# A nanobody against a DUF6894 family protein

The target was a DUF6894 family protein from Phyllobacteriaceae.

Target sequence: MPRYFFHIDNGSQAPDPEGTEMSGVDEARAEAISLAGAVLRELDGAFWHQGSPWTMHVTDERNRLLFSLHFGAEVPTGEVTYRPRGGKDD

Starting nanobody, numbered sequentially along its chain: QVQLQESGGGLEQPGGSLRLSCATSGVTFSGPMLGWYRQAPGKQRELVATFGGKDGAYYADFVEGRFTISRDNAKNTVYLQMNGLRPEDTAVYYCHALLILIRRGGVSRYWGQGTQVTVSS

Computed backbone of the complex, before any changes:
Amino acid sequence: MPRYFFHIDNGSQAPDPEGTEMSGVDEARAEAISLAGAVLRELDGAFWHQGSPWTMHVTDERNRLLFSLHFGAEVPTGEVTYRPRGGKDD
Amino acid sequence: QVQLQESGGGLEQPGGSLRLSCATSGVTFSGPMLGWYRQAPGKQRELVATFGGKDGAYYADFVEGRFTISRDNAKNTVYLQMNGLRPEDTAVYYCHALLILIRRGGVSRYWGQGTQVTVSS
């Protein structure tokens, strides 16, 4: 079975030294999303201090990058008014 | 089995220094947050310092530049250098890890047993 490595970087690198055997990339993608969701839930408000930017790089056994997940937060540097798209035509 | 073992606490005078150590064992994959919390009697446990964030480390406001978190990956050990100690720093200090559980879709928090830091006025 292919082996996938889930490397995390949130300003401090946490490489995956062992990897995990999975049936294929579709399973690795599903696991990556599930892990990201669990991390975000556990961080909660601490995300603003510790988690952003948050990146997961998933590789195979040859260290080939298969995909990455990115989650971040941006605070405007000045006044920005949010205006929803489309207005009344949704 | 994940275990965290703190050491280095003790009694110190105001203005003094201590270095706390946290030996990690049984860890096959560390989560994104390794760090230190503290709890004074009658108070809630609070974050002191953790790895991560824009500058590679985050410190609570009350640290005011006096503490430094570091690690030695070859020794699987996390440190907290505490300088300029104040009586308000008196607490039990806990090593903390957030570990990602691949295939289980989750995370787990692990705590050490704590090490007492006492700063006498």

Every structure and every effect on binding here was computed rather than measured.

## The loop around the target's N10

We begin in the binder's CDR2 with G52W. The glycine only grazed the target's N10, G11, S12 and Q50. This mutant was predicted to bind far more loosely than the current lead, our starting design, and no reliable complex emerged. Tryptophan is the largest side chain, and presumably it found no room with the loops arranged as they were.

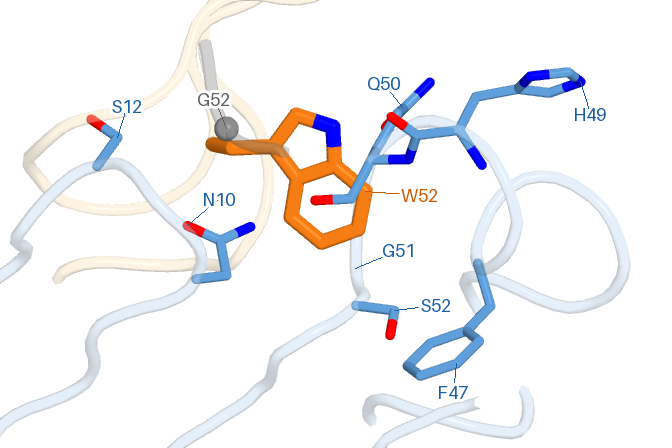
G52W, laid onto the earlier pose near the target's N10, S12 and Q50, with the old side chain gray, the new one orange and target residues blue. Dashes in these pictures mark polar contacts in a single prediction; some don't hold up in repeat predictions, and the text doesn't count them.

Next came S30N in CDR1, where the serine brushed the target's A14. The mutant was expected to associate less readily than the current lead. Its placement was uncertain, and so faint an original contact does not explain the loss.

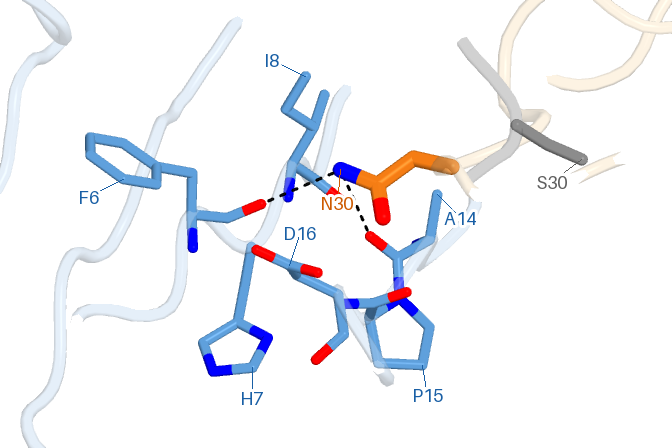
S30N beside the target's A14, P15 and D16.

Then we had G52W+Y58M, pairing that same glycine with a CDR2 tyrosine that rested against the target's H49. The predicted bond with the target was far weaker, again without a dependable pose. Since G52W had done this alone, we learned little about the methionine.

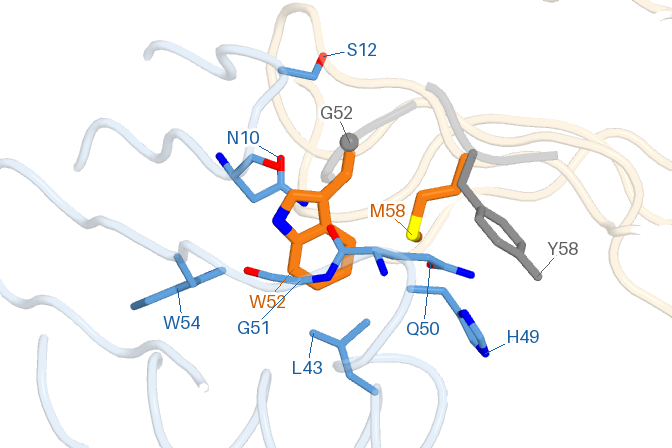
G52W+Y58M laid onto the earlier pose, near the target's N10, H49 and Q50.

F29E+G105M reached into CDR1 and CDR3. The phenylalanine lay against the target's I8, P15 and D16, and the glycine's backbone hydrogen-bonded to the target's E31 and S34. Modelled binding was far looser, with no settled arrangement. Either mutation could be responsible: one brought negative charge toward an aspartate, the other added bulk where the backbone approached the target closely.

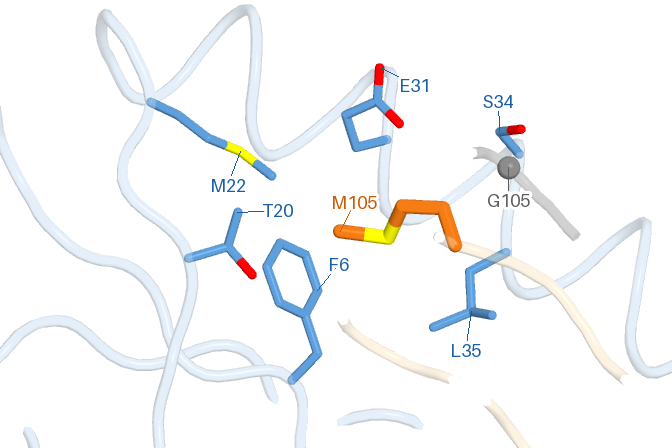
G105M among the target's E31, S34 and L35.

Now consider G52W+K54G+R103G+G106T. Besides the light contacts of G52, the binder's K54 skimmed the target's S52, and G106 its L35 and A38. R103 leaned on the target's T20 and hydrogen-bonded to its E21 backbone and E31. This mutant was predicted to associate more readily, and it became the current lead.

The pose shifted. The binder's W52 nestled among the target's N10, L43, Q50 and W54, with a backbone hydrogen bond to N10, while the binder's G53 lost its bonds to N10 and Q50. G54 and T106 made only light contact. G103 kept the backbone bond to the target's E31, and R104 added one. So the tryptophan depended on its company. Perhaps the new glycines let the loops resettle around it, though we cannot single out one mutation.

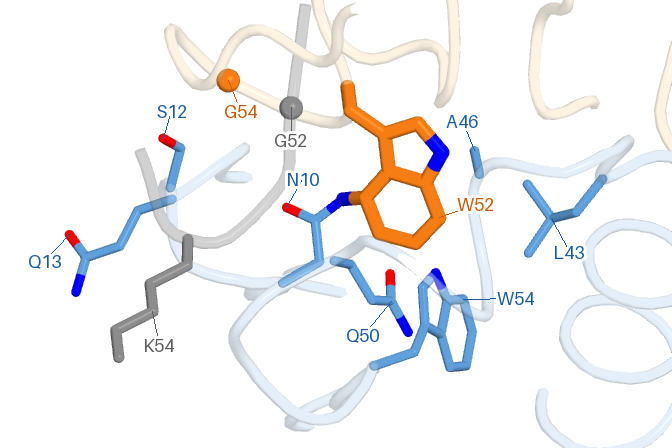
G52W and K54G near the target's N10, L43, Q50 and W54, with the old binder laid onto the new pose.

## CDR3 and the target's helical face

The next mutant was F29S+W52V+I102P+R104E. In the new pose F29 had no lasting contact, W52 occupied the site we just saw, I102 lay on the target's F6 and D16, and the R104 backbone bonded to the target's E31. The computed bond with the target was far weaker, and no trustworthy pose was found. Valine would fill less of the tryptophan's site, proline could distort CDR3, and glutamate might repel E31, but these effects cannot be separated.

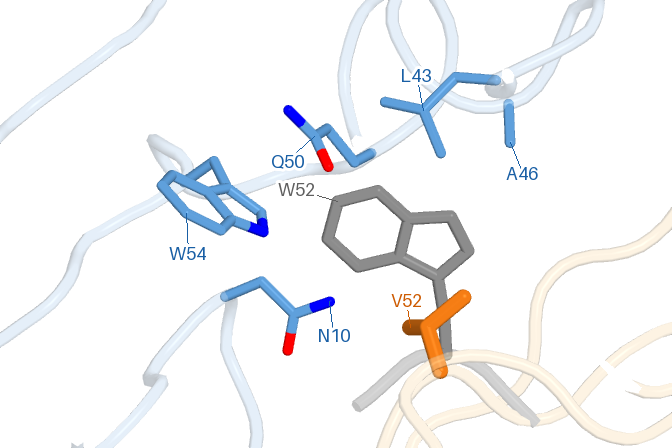
W52V laid onto the earlier pose, near the target's N10, L43 and W54.

G105V changed just one residue, the glycine whose backbone bonded to the target's E31. It was predicted to bind far more loosely, with no convincing placement. Here the loss belonged to position 105 alone. Glycine allows close approach and backbone angles that other residues resist, and this turn probably needed one or both.

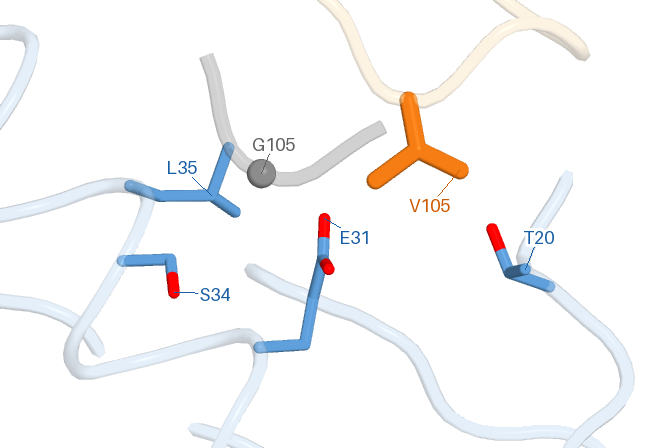
G105V laid onto the earlier pose, beside the target's E31, S34 and L35.

In G56N+I100L+R109S, the glycine had a backbone bond to the target's S12, the isoleucine sat against its I8, L35 and V39, and the arginine formed a salt bridge and a hydrogen bond with its E42. The mutant was expected to associate more readily and was carried forward. N56 hydrogen-bonded to the backbone of the target's N10, L100 stayed against I8 and L35, and S109 hardly reached E42. The asparagine may have helped secure CDR2, though the credit is shared. Notice that the gain came despite losing a salt bridge.

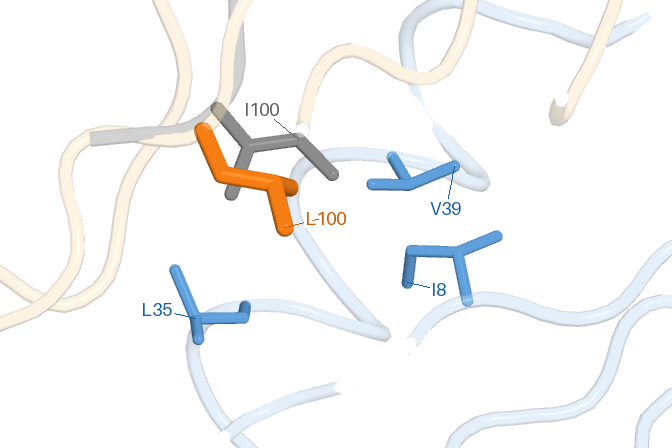
I100L facing the target's I8, L35 and V39.

We turn to G53P+L98I+I102L+R104T. G53 lightly met the target's I8, N10 and S12, L98 rested on its E42, I102 on its F6 and L35, and the R104 backbone bonded to its E31. The predicted bond was far weaker than in the current lead, and the complex was left unresolved. Proline might have stiffened CDR2 next to the tryptophan, or the altered branching might have upset CDR3.

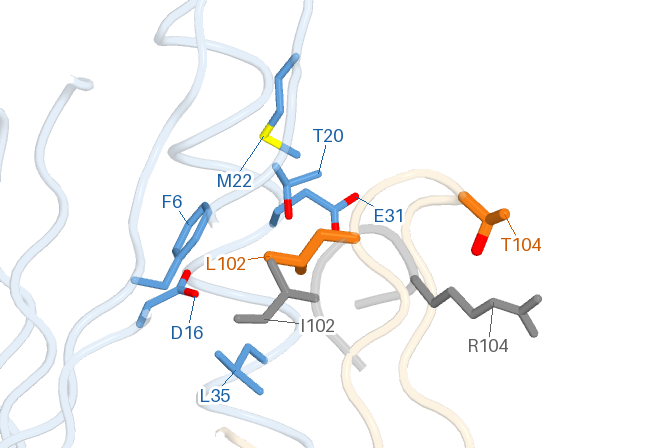
I102L and R104T near the target's F6, E31 and L35.

S109K replaced the serine at the fringe of the target's E42. It was predicted to bind much like the current lead and was not kept. The lysine restored a salt bridge to E42, and the binder's Y37 gained a hydrogen bond to the target's D44. Why no benefit? An exposed ion pair often barely repays the cost of shedding water, which may have been the case here.

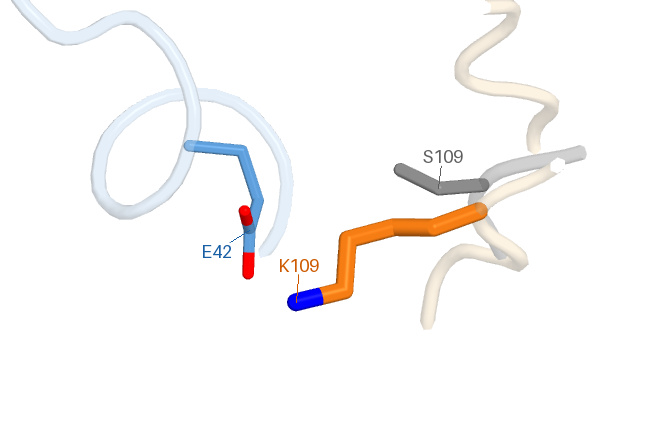
S109K beside the target's E42.

## CDR1 and its neighbors

P32L+Y58M changed a proline lying against the target's V39 and a tyrosine against its A46 and H49. This mutant was modelled as associating more readily, and it took over as the current lead. L32 reached the target's I8 as well as V39, and M58 settled on its A46 and Q50. The binder's I102 and V107 also regained contact with the target's D16 and E42, respectively. Leucine plausibly covered more hydrophobic surface while flexible methionine adapted to its neighbors, but neither was tested alone.

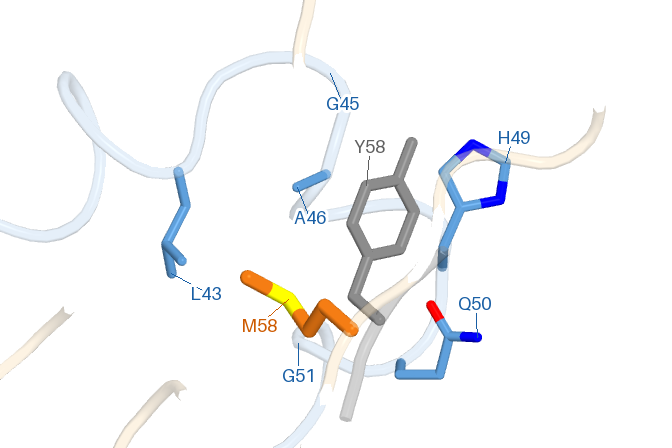
Y58M near the target's L43, A46, H49 and Q50.

F29S came next, by itself, at a phenylalanine that still had no consistent partner. The predicted bond with the target was stronger, so the serine stayed. It tucked against the target's P17. That modest contact may have mattered less than removing a bulky ring with nothing to do at the interface.

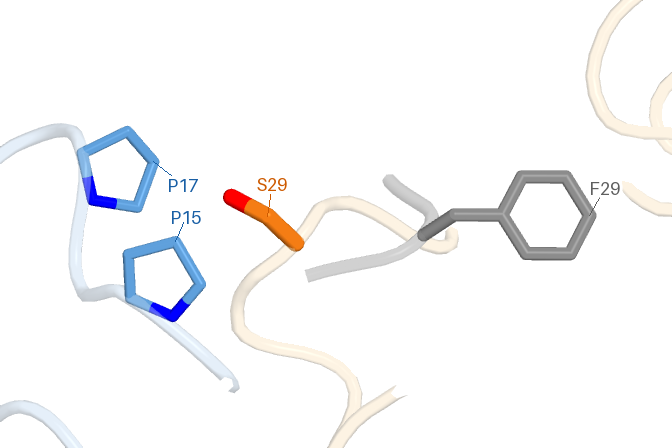
F29S near the target's P15 and P17, with the old binder laid onto the new pose.

Then came S29N+G103P+R104K+T106A. S29 touched the target's P17, the backbones of G103 and R104 bonded to its E31, and T106 grazed its L35 and A38. The mutant was predicted to bind far more loosely. The pose moved, N29 and A106 made only faint contacts, and positions 103 and 104 let go of E31. CDR2 lost hydrogen bonds to the target's N10 and S12, and new contacts elsewhere did not make up for it. Proline has no backbone NH to donate, making G103P a reasonable suspect.

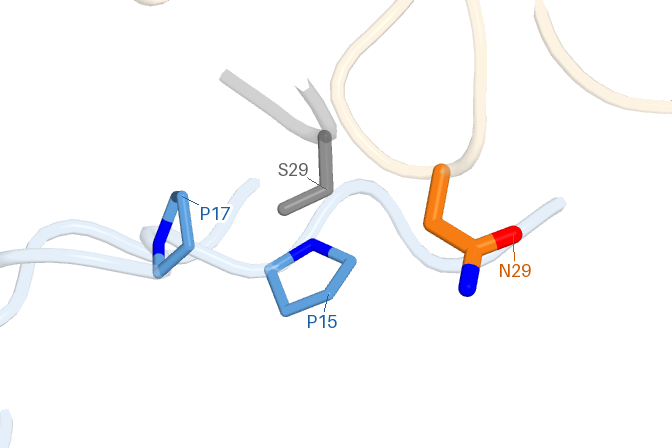
S29N near the target's P15 and P17.

W52Y+G53H+G105E+V107A altered both CDR2 and CDR3. W52 was by now surrounded by the target's N10, V39, L43, G51 and W54, with G53 skimming the loop from N10 to A14. G105 bonded to the target's E31, and V107 lay on its A38 and E42. Association was expected to be far less ready, and no credible pose appeared. Replacing G105 might have sufficed, as it had with valine, so this says little about the others.

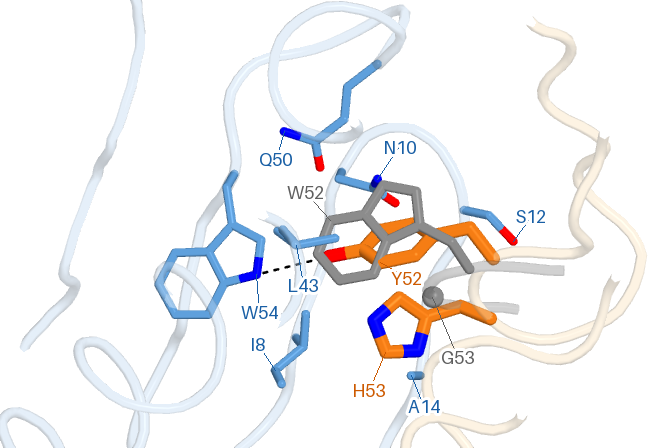
W52Y and G53H near the target's N10, S12, L43 and W54.

S29R exchanged the serine touching the target's P17 for a long, charged residue. The computed bond was about as strong as in the current lead, which we retained. The arginine found no regular partner, so the P17 contact looked dispensable. Serine and arginine are both comfortable in water, which may be what they offered over phenylalanine.

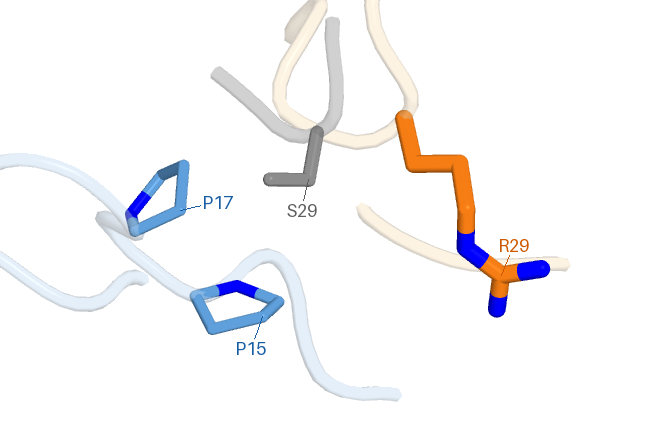
S29R near the target's P15 and P17.

## Around the target's E31 and W54

In G54T+L100I+I102G+G105P, G54 had been brushing the target's S12, Q13 and A14, and L100 its I8, L35 and V39. I102 rested on the target's F6, D16 and L35, and G105 bonded to its E31. The mutant was predicted to bind far more loosely. In a shifted pose, T54 hydrogen-bonded to the target's S12, I100 met I8, and P105 pressed against F6, T20, M22 and E31. But G102 only grazed the target's E18, and the backbone bonds from W52, D55 and position 105 were gone. The new contacts apparently could not replace the old anchors.

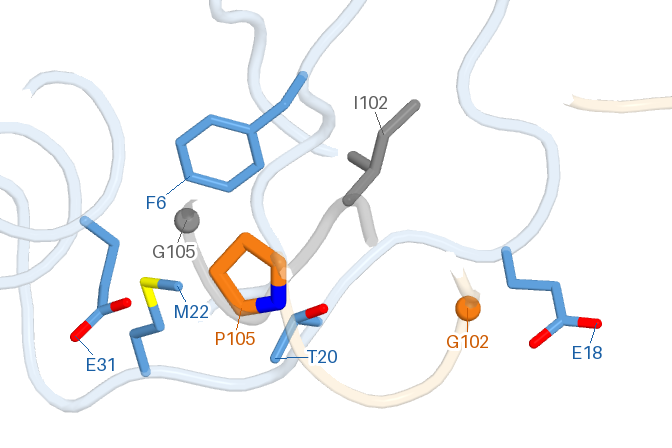
G105P and I102G near the target's F6, T20, M22 and E31, with the old binder laid onto the new pose.

S29P+L32F+W52H+I102F changed the residues on the target's P17, on its I8 and V39, in the site between its N10 and W54, and on its F6, D16 and L35, respectively. Modelled association was far less ready. P29, F32 and F102 kept their predecessors' partners. H52 hydrogen-bonded to the target's N10 but no longer reached V39, L43, G51 or W54, and M58 slipped off the target's L43 and Q50. The smaller, more polar histidine probably left hydrophobic surface uncovered, although the other mutations may have contributed.

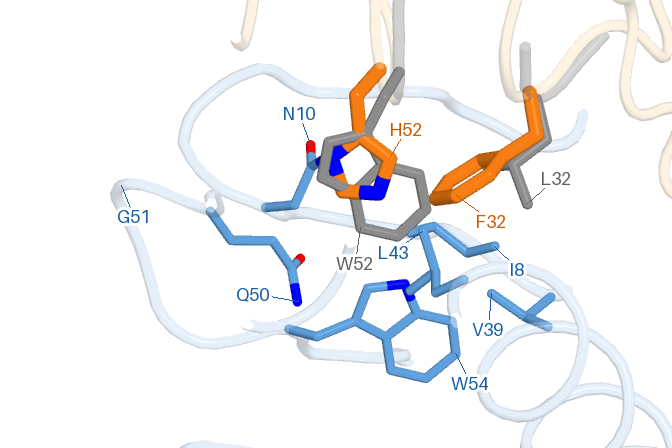
W52H and L32F among the target's I8, N10, V39, L43 and W54.

W52L changed only the tryptophan, with its backbone bond to the target's N10 and its broad contact extending to the target's W54. The predicted bond was weaker, and the mutant was set aside. The leucine instead touched the target's F47 and made a backbone bond to W54, while the binder's S29 and L32 lost their partners. Being hydrophobic was evidently not enough; the size and flat shape of the indole probably helped hold the interface in register.

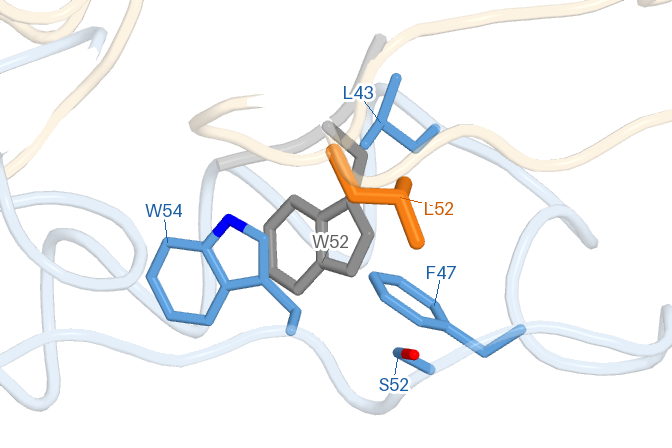
W52L near the target's L43, F47 and W54, with the old binder laid onto the new pose.

Y59F+G105D changed two residues that bonded through their backbones, the tyrosine to the target's Q50 and the glycine to its E31. This mutant was predicted to bind far more loosely. F59 only skimmed Q50, D105 placed its negative charge against E31, and R104 lost its bond there too. Repulsion likely contributed, but uncharged replacements had also fared badly, so losing the glycine was probably the more general problem.

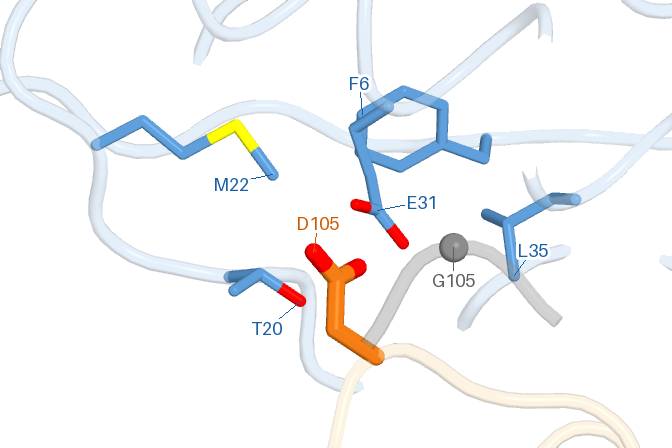
G105D near the target's E31, T20 and L35, with the old binder laid onto the new pose.

## What this target wants from a binder

The best design overall carried F29S+P32L+G52W+K54G+G56N+Y58M+I100L+R103G+G106T+R109S. It was predicted to bind far better than the starting nanobody, with a confidently modelled interface.

Final sequence: QVQLQESGGGLEQPGGSLRLSCATSGVTSSGLMLGWYRQAPGKQRELVATFWGGDNAMYADFVEGRFTISRDNAKNTVYLQMNGLRPEDTAVYYCHALLLLIGRGTVSSYWGQGTQVTVSS

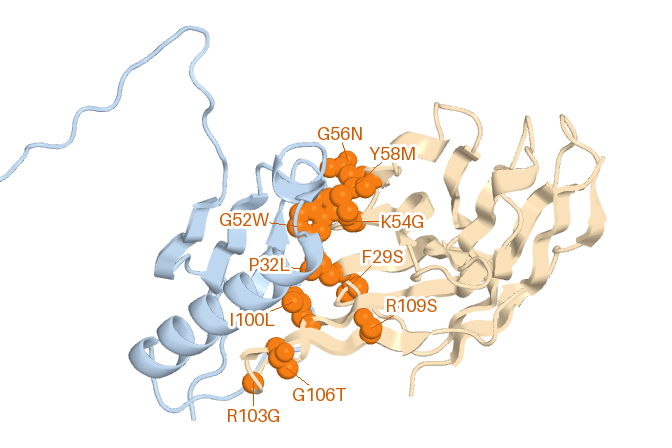
The whole final complex, with the target pale blue, the binder pale orange and side chains that differ from the start as orange spheres.

The predictions favor two anchors. One is tryptophan at binder position 52, spanning the target's N10, V39, L43 and W54, with the binder's D55 backbone and N56 side chain hydrogen-bonding to the target's S12 and N10. The tryptophan was accommodated only after arriving with K54G+R103G+G106T. The other is the backbone of binder residues 103 to 105, bonded to the target's E31. Glycine looks necessary at 105, since every mutant that replaced it fared far worse.

Around these anchors, the predictions favor medium-sized hydrophobic side chains: L32 on the target's I8 and V39, M33 and M58 on its L43, I102 on its F6 and L35, and V107 on its A38. These rest on modelled contacts and combined mutations, so they are less certain. Position 29 prefers a polar residue such as serine or arginine to phenylalanine, and position 109 needs no salt bridge to the target's E42.

The predictions argue against shrinking W52 once it is seated, giving position 105 any side chain, or placing acidic residues or prolines in the turn that holds the target's E31.